# Substitutions in an antibody Fv directed at a histidine kinase

The target is a histidine kinase from the Rhizobium/Agrobacterium group.

Target sequence, possibly a single domain: MQSIHRPDGDPTLDNAVEAIRPSFDDLVSLANVRVEAAAGPDMPEVFVALARRAESMGWTLDVAEEAIRKLAHELLGARGAFLD

Starting Fv, numbered sequentially along each chain: VH: QVQLVQSGAEVKKPGASVKVSCKASGYSFDIDAIHWVRQAPGQGLEWMGRIFPRYTTAKYAPRLQDRVTMTRDTSTSTVYMELSSLRSEDTAVYYCARLNLLVIDEDDDMDYWGQGTTVTVSS VL: DVVMTQSPLSLPVTLGQPASISCKSSQSLLNFLGITGLNWFQQRPGQSPRRLIYKASNRASGVPDRFSGSGSGTDFTLKISRVEAEDVGVYYCMQSTQFPLTFGQGTRLEIK

In silico complex, binder last:
Amino acid sequence: MQSIHRPDGDPTLDNAVEAIRPSFDDLVSLANVRVEAAAGPDMPEVFVALARRAESMGWTLDVAEEAIRKLAHELLGARGAFLD
Amino acid sequence: QVQLVQSGAEVKKPGASVKVSCKASGYSFDIDAIHWVRQAPGQGLEWMGRIFPRYTTAKYAPRLQDRVTMTRDTSTSTVYMELSSLRSEDTAVYYCARLNLLVIDEDDDMDYWGQGTTVTVSS
Amino acid sequence: DVVMTQSPLSLPVTLGQPASISCKSSQSLLNFLGITGLNWFQQRPGQSPRRLIYKASNRASGVPDRFSGSGSGTDFTLKISRVEAEDVGVYYCMQSTQFPLTFGQGTRLEIK
């Protein structure tokens, strides 16, 4: 899996989203994971582990988890556009 | 029953393109990645790329990325692999496969393969 | 790219005897989730591949218990405890830890 870039400016949500996106995309591409649950309040352990990896790189856990929820919402939005 | 059914054999000349289809049934088509793997005569397996139907975005093997395109049609539950600028070394059987490669949830450990499509490139 | 190296490439075996196939990767297959992305596939003559083993040592559903996988890091082994006639074919290891996904060269198992 690709590494998560460290914060190198303001540790904003948008910057965290872009730092985590490559690892998030790899995870959902390699495993059949419940993206719907990642967007919700009870994040599956695999996505919690991804957030903890981002935390080890310098992101706060709260920002990393919110970034993952945003990535999940983006994926679900794309699904809705193709399914509707 | 999950099934992947591929289009029939193709004979092509060098420089042409081929588009192989893979029709899925028996599961929710757009929730899993479909991989393409090829096998030249008497040789091993080569991963070509994958498409994740929800995104319509694909990831390709770097060796092929300039010549391969993967697309999907959700209305027919079909993915396509197109290989352009064909050469004789592209002669192979082409497989589509639904694979769970990390198997985080052990309830979903099955792989499903199409029957293979023979593509022959000859002058 | 991660290079996957199998040995032997040809494996003649007497029916009922054990068989062992080695696979080595050019770098560790352990990811940050603690998952080892090493898979074993079987391809019988004239058929599509079929997965036998995932995560180095887990048997896929429907795979007979005579098949087992072991190893970690860069060194992996597939074992067949008692070879049966239906086991004839080519066996591939494949890493799924990083893109591009890569296969070993294959090991042809034959009954002698």
């Amino acid at each position: 899996m690709q590494s998560i870039h460290r914060p190198d400016g303001d540790p904003t949500l948008d910057n965290a989203v872009e730092a985590i996106r490559p690892s998030f995309d790899d995870l959902v591409s390699l495993a059949n994971v419940r993206v719907e649950a990642a967007a919700g309040p009870d994040m599956p352990e695999v996505f919690v582990a991804l957030a903890r990896r981002a935390e080890s790189m310098g992101w706060t856990l709260d920002v990393a988890e919110e970034a993952i929820r945003k990535l999940a919402h983006e994926l679900l939005g794309a699904r809705g556009a193709f399914l509707d | 029953q999950v099934q992947l059914v591929q289009s029939g054999a193709e004979v092509k000349k060098p420089g042409a393109s081929v588009k192989v289809s893979c029709k899925a049934s028996g599961y929710s088509f757009d929730i899993d990645a479909i991989h393409w793997v090829r096998q030249a005569p008497g040789q091993g397996l080569e991963w070509m790329g994958r498409i994740f139907p929800r995104y319509t975005t694909a990831k390709y093997a770097p060796r092929l990325q300039d010549r391969v395109t993967m697309t999907r049609d959700t209305s027919t539950s079909t993915v396509y692999m197109e290989l352009s600028s064909l050469r004789s070394e592209d002669t192979a059987v082409y497989y589509c496969a639904r694979l769970n490669l990390l198997v985080i949830d052990e309830d979903d450990d099955m792989d499903y393969w199409g029957q293979g499509t023979t593509v022959t490139v000859s002058s | 790219d991660v290079v996957m190296t199998q040995s032997p490439l040809s494996l003649p075996v007497t029916l009922g005897q054990p068989a062992s196939i080695s696979c080595k990767s050019s770098q560790s297959l352990l990811n940050f989730l603690g998952i080892t992305g090493l898979n074993w596939f079987q391809q019988r003559p004239g058929q599509s591949p079929r997965r036998l083993i995932y995560k180095a040592s887990n048997r896929a559903s429907g795979v007979p218990d005579r098949f087992s996988g072991s190893g970690s890091g860069t060194d992996f082994t597939l074992k067949i405890s008692r070879v049966e006639a239906e086991d004839v074919g080519v066996y591939y290891c494949m890493q799924s830890t990083q893109f591009p996904l890569t296969f070993g060269q294959g090991t042809r198992l034959e009954i002698k």

All structures and binding outcomes described here come from a predictive model, and none has been measured experimentally.

## 1. VH L102V

VH L102, in CDR-H3, lies against target L30 and A31 and forms a main-chain hydrogen bond with the former. Shortening it to valine is predicted to be neutral, so the starting Fv remains the working design. Valine keeps both side-chain contacts but not the hydrogen bond. Elsewhere, VL L33 leaves target V46, while the gains include a hydrogen bond from the VH A33 backbone to target N32. These changes may offset one another.

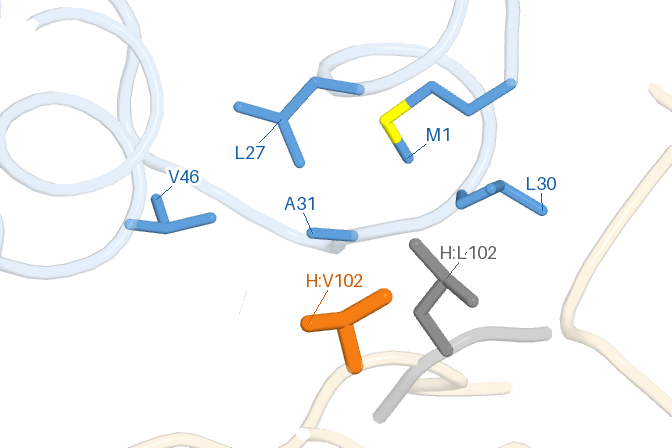
VH L102V, with the old side chain in gray, the new one in orange, and target M1, L27, L30, A31 and V46 in blue. The close-ups each come from a single predicted structure, whose polar contacts are dashed; the description keeps to bonds found in a majority of the models.

## 2. VH D30F

Phenylalanine replaces VH D30, a CDR-H1 residue with no persistent target contact. The candidate comes out level in the prediction and is set aside. The ring only grazes target R79, although the pose shifts, bringing VH A33 against target S29 and VH N100 against target A31. The phenylalanine probably buries too little surface to matter.

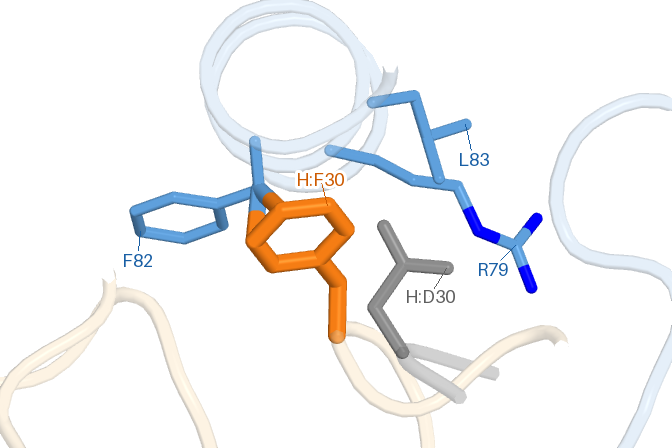
VH D30F with target R79, F82 and L83.

## 3. VL L101F

VL L101, in CDR-L3, makes marginal contact with target L30. With phenylalanine here, the candidate is expected to be a weaker binder, and leucine stays. The complex cannot be modelled with confidence, so there are no new contacts to interpret. One possibility is that the rigid ring does not fit the space beside the target helix.

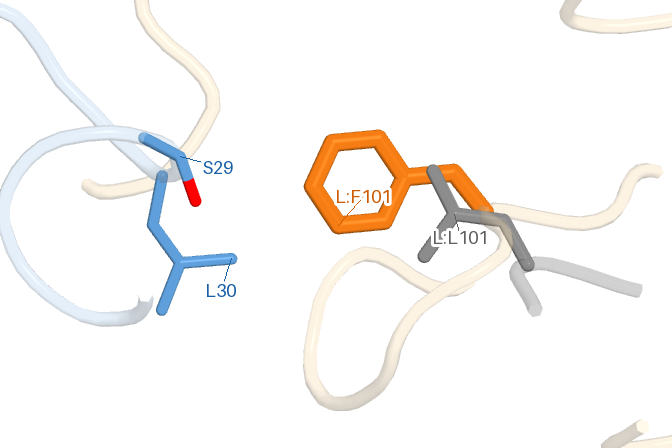
VL L101F beside target S29 and L30.

## 4. VH L102I

This candidate exchanges VH L102, which contacts target L30 and A31, for its isomer isoleucine. Predicted binding is essentially unchanged, and the working design keeps leucine. Isoleucine preserves both contacts and the main-chain hydrogen bond to target L30. Together with the valine result, this suggests that the site accepts aliphatic side chains with different branching.

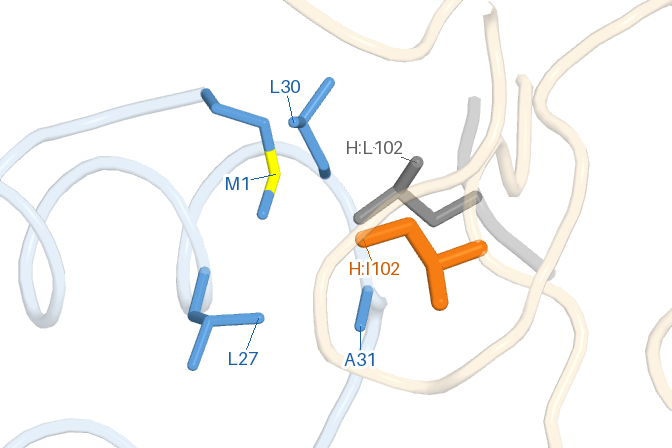
VH L102I among target M1, L27, L30 and A31.

## 5. VH L102G

Glycine removes the side chain with which VH L102 meets target L30 and A31. The substitution is predicted to diminish binding and is dropped. No reliable pose emerges. Since leucine, valine and isoleucine all serve, the likely cost is the loss of nonpolar surface, perhaps compounded by greater flexibility in a loop that hydrogen-bonds to the target through its backbone.

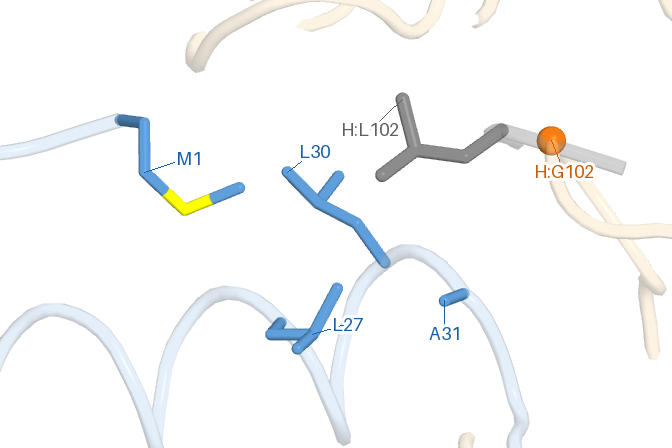
VH L102G with target M1, L27, L30 and A31.

## 6. VH D32Y + VH F52I

Two residues change together: VH D32 in CDR-H1, which hydrogen-bonds to target N32, and VH F52 in CDR-H2, which rests on target V28. The candidate comes out ahead in the prediction and becomes the working design.

Tyrosine lies against target N32 in place of the hydrogen bond, and isoleucine maintains the contact with target V28. The pose shifts so that VH I31 reaches target L75, VH A33 meets target S29, and VH H35 hydrogen-bonds to the backbone of that serine, while VH L102 loses target A31. A closer seating of CDR-H1 may explain the gain, but neither substitution can be credited separately.

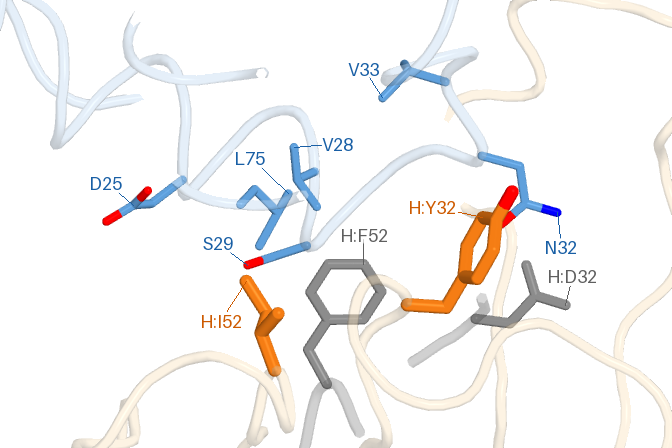
VH D32Y + VH F52I with target D25, V28, S29, N32, V33 and L75.

## 7. VL S96A

VL S96, in CDR-L3, only brushes target L30, and changing it to alanine removes its hydroxyl group. This is predicted to boost binding greatly, and the substitution is carried forward.

Alanine has no more contact with the target than serine does, and the differences appear in the other chain. VH R50 gains a salt bridge with target D26, VH I52 meets target D25, and VH R54 hydrogen-bonds to the backbone of target L76, although VH L101 loses its packing against target L30. The effect therefore seems indirect. A hydroxyl may be poorly accommodated near the target leucine, and its removal may let the Fv settle more favorably.

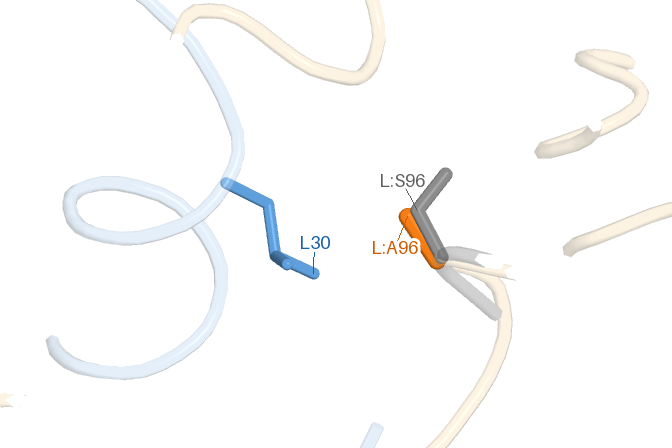
VL S96A next to target L30.

## 8. VH S28Q

VH S28, in CDR-H1, has no lasting contact with the target. Glutamine in its place is expected neither to help nor to hurt, and is not retained. The longer side chain also finds no steady partner, consistent with one polar residue replacing another in solvent.

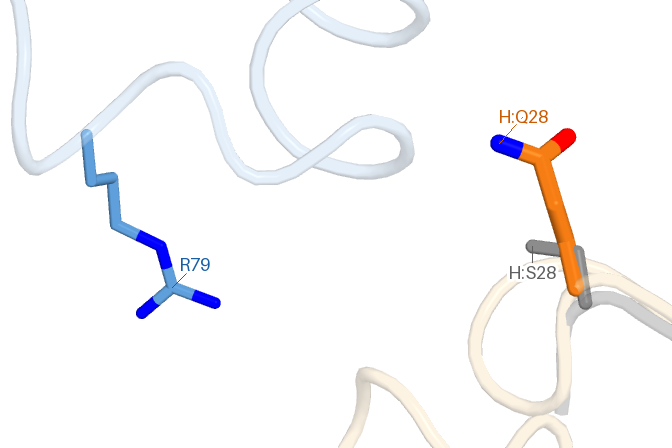
VH S28Q shown with target R79.

## 9. VH D30L

In the working design, VH D30 lightly touches target L75. With leucine at this position, the candidate is expected to be a stronger binder, and it takes over as the working design. Leucine touches target L75 just as lightly, so the contacts do not explain the gain. An aliphatic residue may suit this nonpolar neighbor better than a carboxylate. However, phenylalanine also removes the charge and is predicted to be neutral in candidate 2, so side-chain shape or the intervening substitutions may matter too.

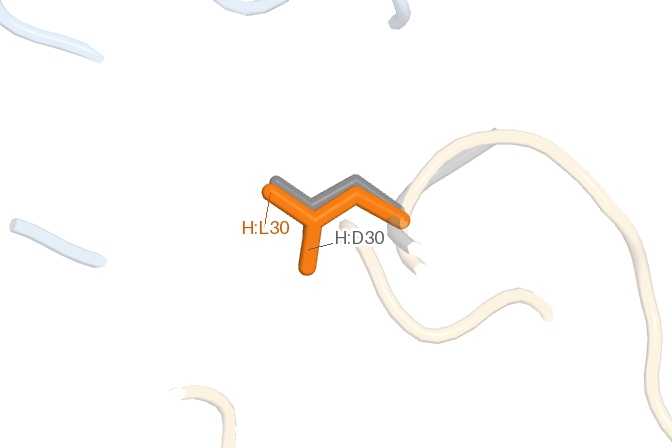
VH D30L, with no target residue near enough to be drawn.

## 10. VH Y32H

Histidine replaces VH Y32, whose ring lies against target N32. The prediction puts the two designs on a par, and tyrosine stays. Histidine hydrogen-bonds to target N32, as VH R98 now does, and VH I52 picks up a contact with target V28. The target asparagine appears to be served about equally by packing and by polar bonding.

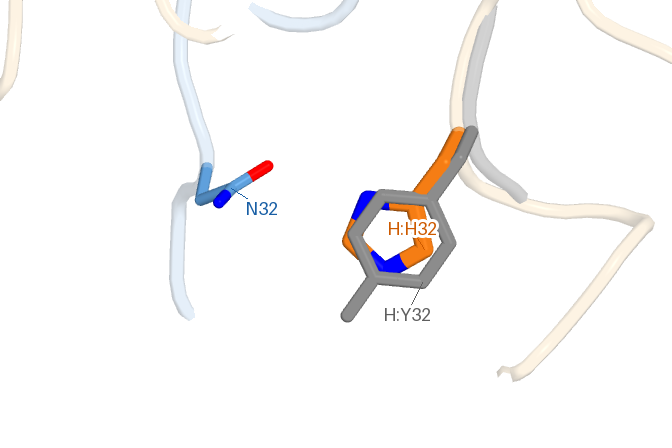
VH Y32H beside target N32.

## 11. VH A33L

VH A33, in CDR-H1, sets its methyl group against target S29. Enlarging it to leucine is predicted to be strongly deleterious, and the candidate is discarded.

Leucine contacts target S29, L30 and A31 and forms a backbone hydrogen bond to target N32, but the pose moves. VH R54 now pairs with target E36 and VH Y55 meets target V35. Meanwhile VH I31 leaves target L75, VH H35 loses its hydrogen bond to target S29, and the salt bridge between VH R50 and target D26 breaks. The larger residue probably wedges the Fv out of position, at a cost that its own contacts cannot repay.

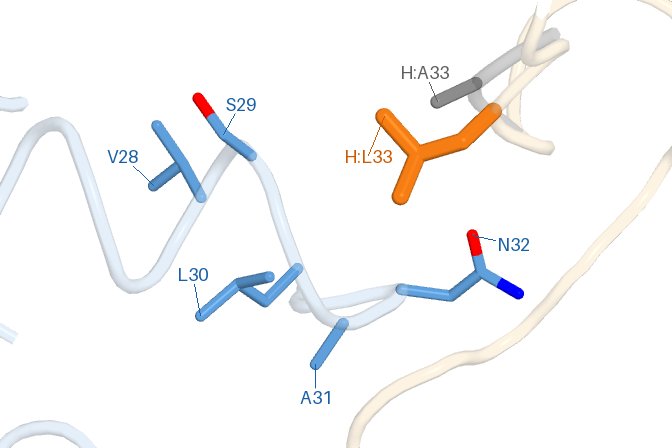
VH A33L, with the previous binder superimposed on the new pose, alongside target V28, S29, L30, A31 and N32.

## 12. VH I31W

VH I31 makes a nonpolar contact with target L75 and is changed here to tryptophan. The candidate falls behind in the prediction, so isoleucine is kept. The indole lies on target L76 and L83 instead, and VH R54 trades its hydrogen bond to the backbone of target L76 for one to that of target E74. Tryptophan may be too bulky to reproduce the fit of isoleucine at this helix end.

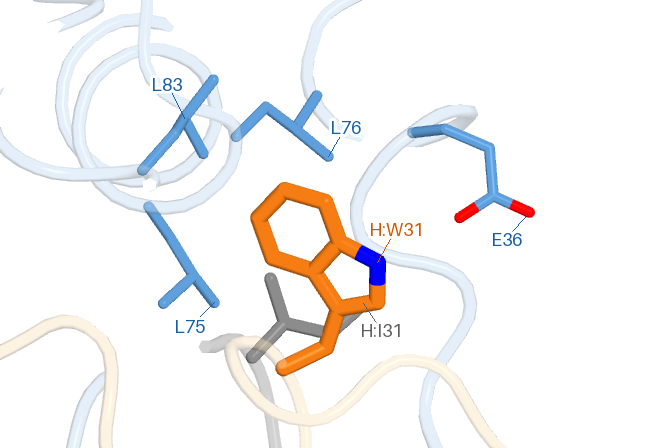
VH I31W with target E36, L75, L76 and L83.

## 13. VL T97V

VL T97, in CDR-L3, shares a main-chain hydrogen bond with target M1. Substituting the similarly shaped valine is predicted to be neutral, leaving the working design as it is. The hydrogen bond persists, although VH I52 loses contact with target S29. The tolerance plausibly reflects an interaction that does not use the threonine hydroxyl.

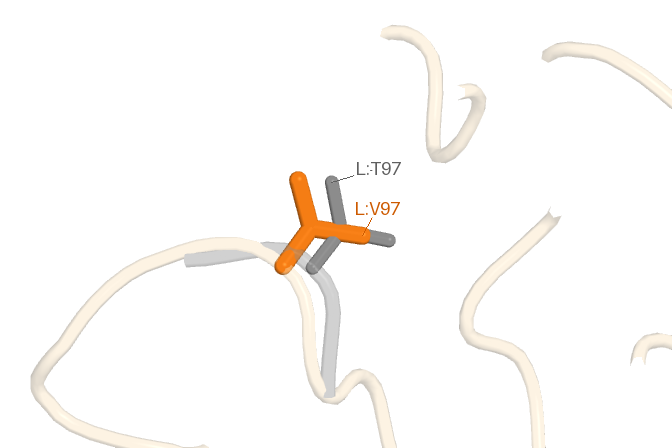
VL T97V, with no target residue within drawing range.

## 14. VL A96L

Leucine replaces VL A96, which sits at the very edge of contact with target L30. No appreciable change in binding is expected, and alanine remains. Leucine likewise only skims that residue, while VH L102 regains target A31. Since both nonpolar residues fare alike, the advantage of alanine over serine more likely comes from losing the hydroxyl than from being small.

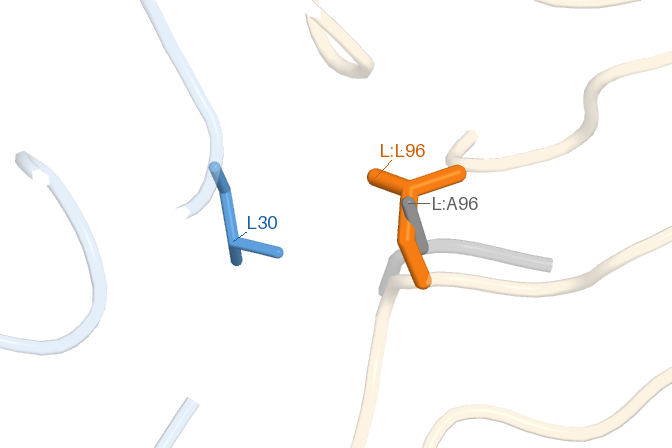
VL A96L next to target L30.

## 15. VH P53V

VH P53 lies in CDR-H2 and has no regular partner on the target. Valine here is expected to hurt binding and is not adopted. It has no regular partner either, so direct contacts offer no explanation. Proline restricts the backbone and may hold the neighboring VH I52, R54 and Y55 in position to meet the target.

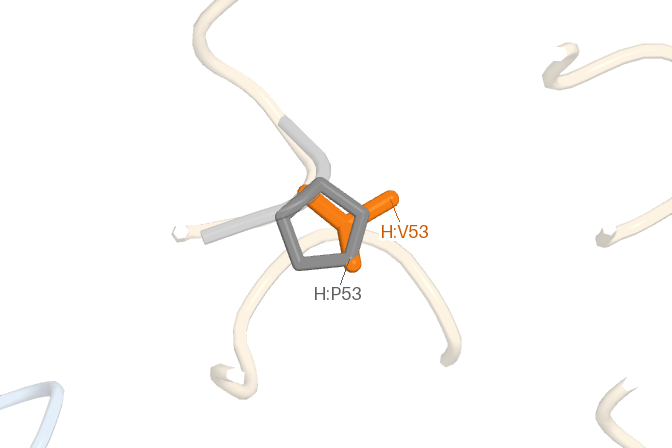
VH P53V, with no target residue close enough to appear.

## 16. VL L33F

VL L33, in CDR-L1, rests against target V46. The phenylalanine candidate draws level with the working design in the prediction and is not carried forward. Its ring keeps target V46 and also reaches target M1, L27 and A49. This nonpolar patch seems to have room for a larger residue, though the contacts do not show why wider coverage brings no predicted benefit.

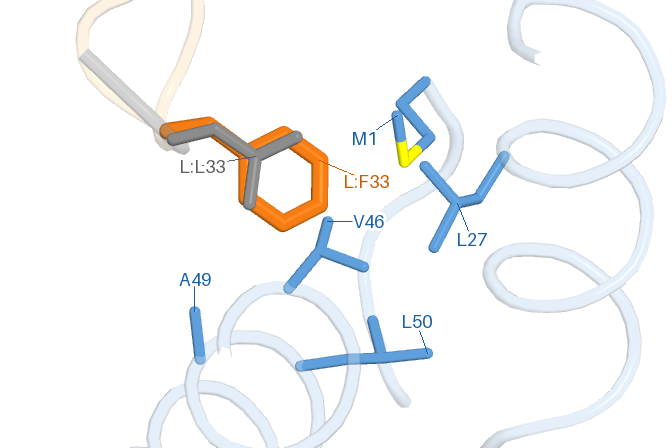
VL L33F among target M1, L27, V46, A49 and L50.

## 17. VL Q98S

VL Q98, in CDR-L3, has a glancing contact with target M1. Shortening it to serine leaves predicted binding about the same, and glutamine is retained. Serine makes an equally faint contact, suggesting that neither side chain contributes much.

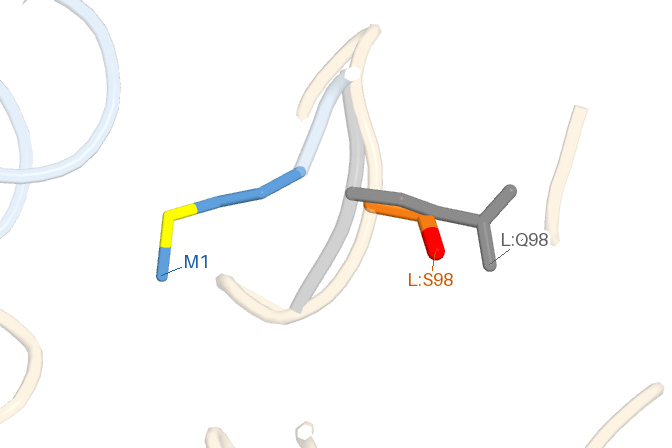
VL Q98S beside target M1.

## The resulting design and what the predictions favor

The best design overall carries VH D30L + VH D32Y + VH F52I + VL S96A. It is expected to be a much stronger binder than the starting Fv, and its interface is modelled with confidence.

Its sequence is: VH: QVQLVQSGAEVKKPGASVKVSCKASGYSFLIYAIHWVRQAPGQGLEWMGRIIPRYTTAKYAPRLQDRVTMTRDTSTSTVYMELSSLRSEDTAVYYCARLNLLVIDEDDDMDYWGQGTTVTVSS VL: DVVMTQSPLSLPVTLGQPASISCKSSQSLLNFLGITGLNWFQQRPGQSPRRLIYKASNRASGVPDRFSGSGSGTDFTLKISRVEAEDVGVYYCMQATQFPLTFGQGTRLEIK

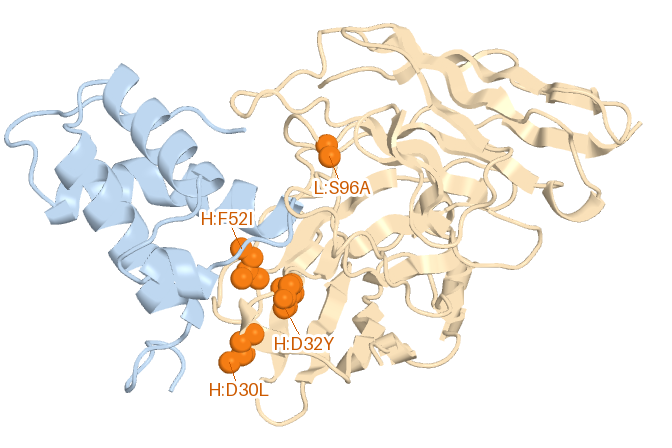
The whole final complex, with the target in pale blue, the binder in pale orange and the side chains that differ from the start as orange spheres.

The modelled interface centers on the target helix from D25 to L30 and the loop residues A31 and N32 that follow. VH R50 and K59 form salt bridges with target D26, VH Y55 hydrogen-bonds to target D25, and VH H35 and R50 hydrogen-bond to target S29. Target L30 is held by the backbones of VH L101 and L102 and the side chains of VH L102, VL F99 and VL L101, while VH Y32, N100 and D108 engage target N32. On the flanks, VH I31, R54 and Y55 meet target L75, and VL F32 and L33 cover the patch around target M1, V46 and L50. The charged contact residues in this design are not varied, so their importance is inferred from structure alone.

Around target L30, the predictions favor aliphatic side chains: leucine, isoleucine or valine at VH 102, leucine at VL 101, and alanine or leucine rather than serine at VL 96. In CDR-H1 they favor leucine over aspartate at VH 30, isoleucine at VH 31 and the small alanine at VH 33. Tyrosine or histidine suits VH 32, in combination with isoleucine at VH 52. VH 28 and VL 33, 97 and 98 tolerate the alternatives examined without predicted gain.

The predictions disfavor added bulk at VH 31, VL 101 and especially VH 33, as well as glycine at VH 102 and valine in place of the proline at VH 53. Overall, they appear to reward side chains that leave the Fv well seated on the target helix more than those that simply touch more of the target.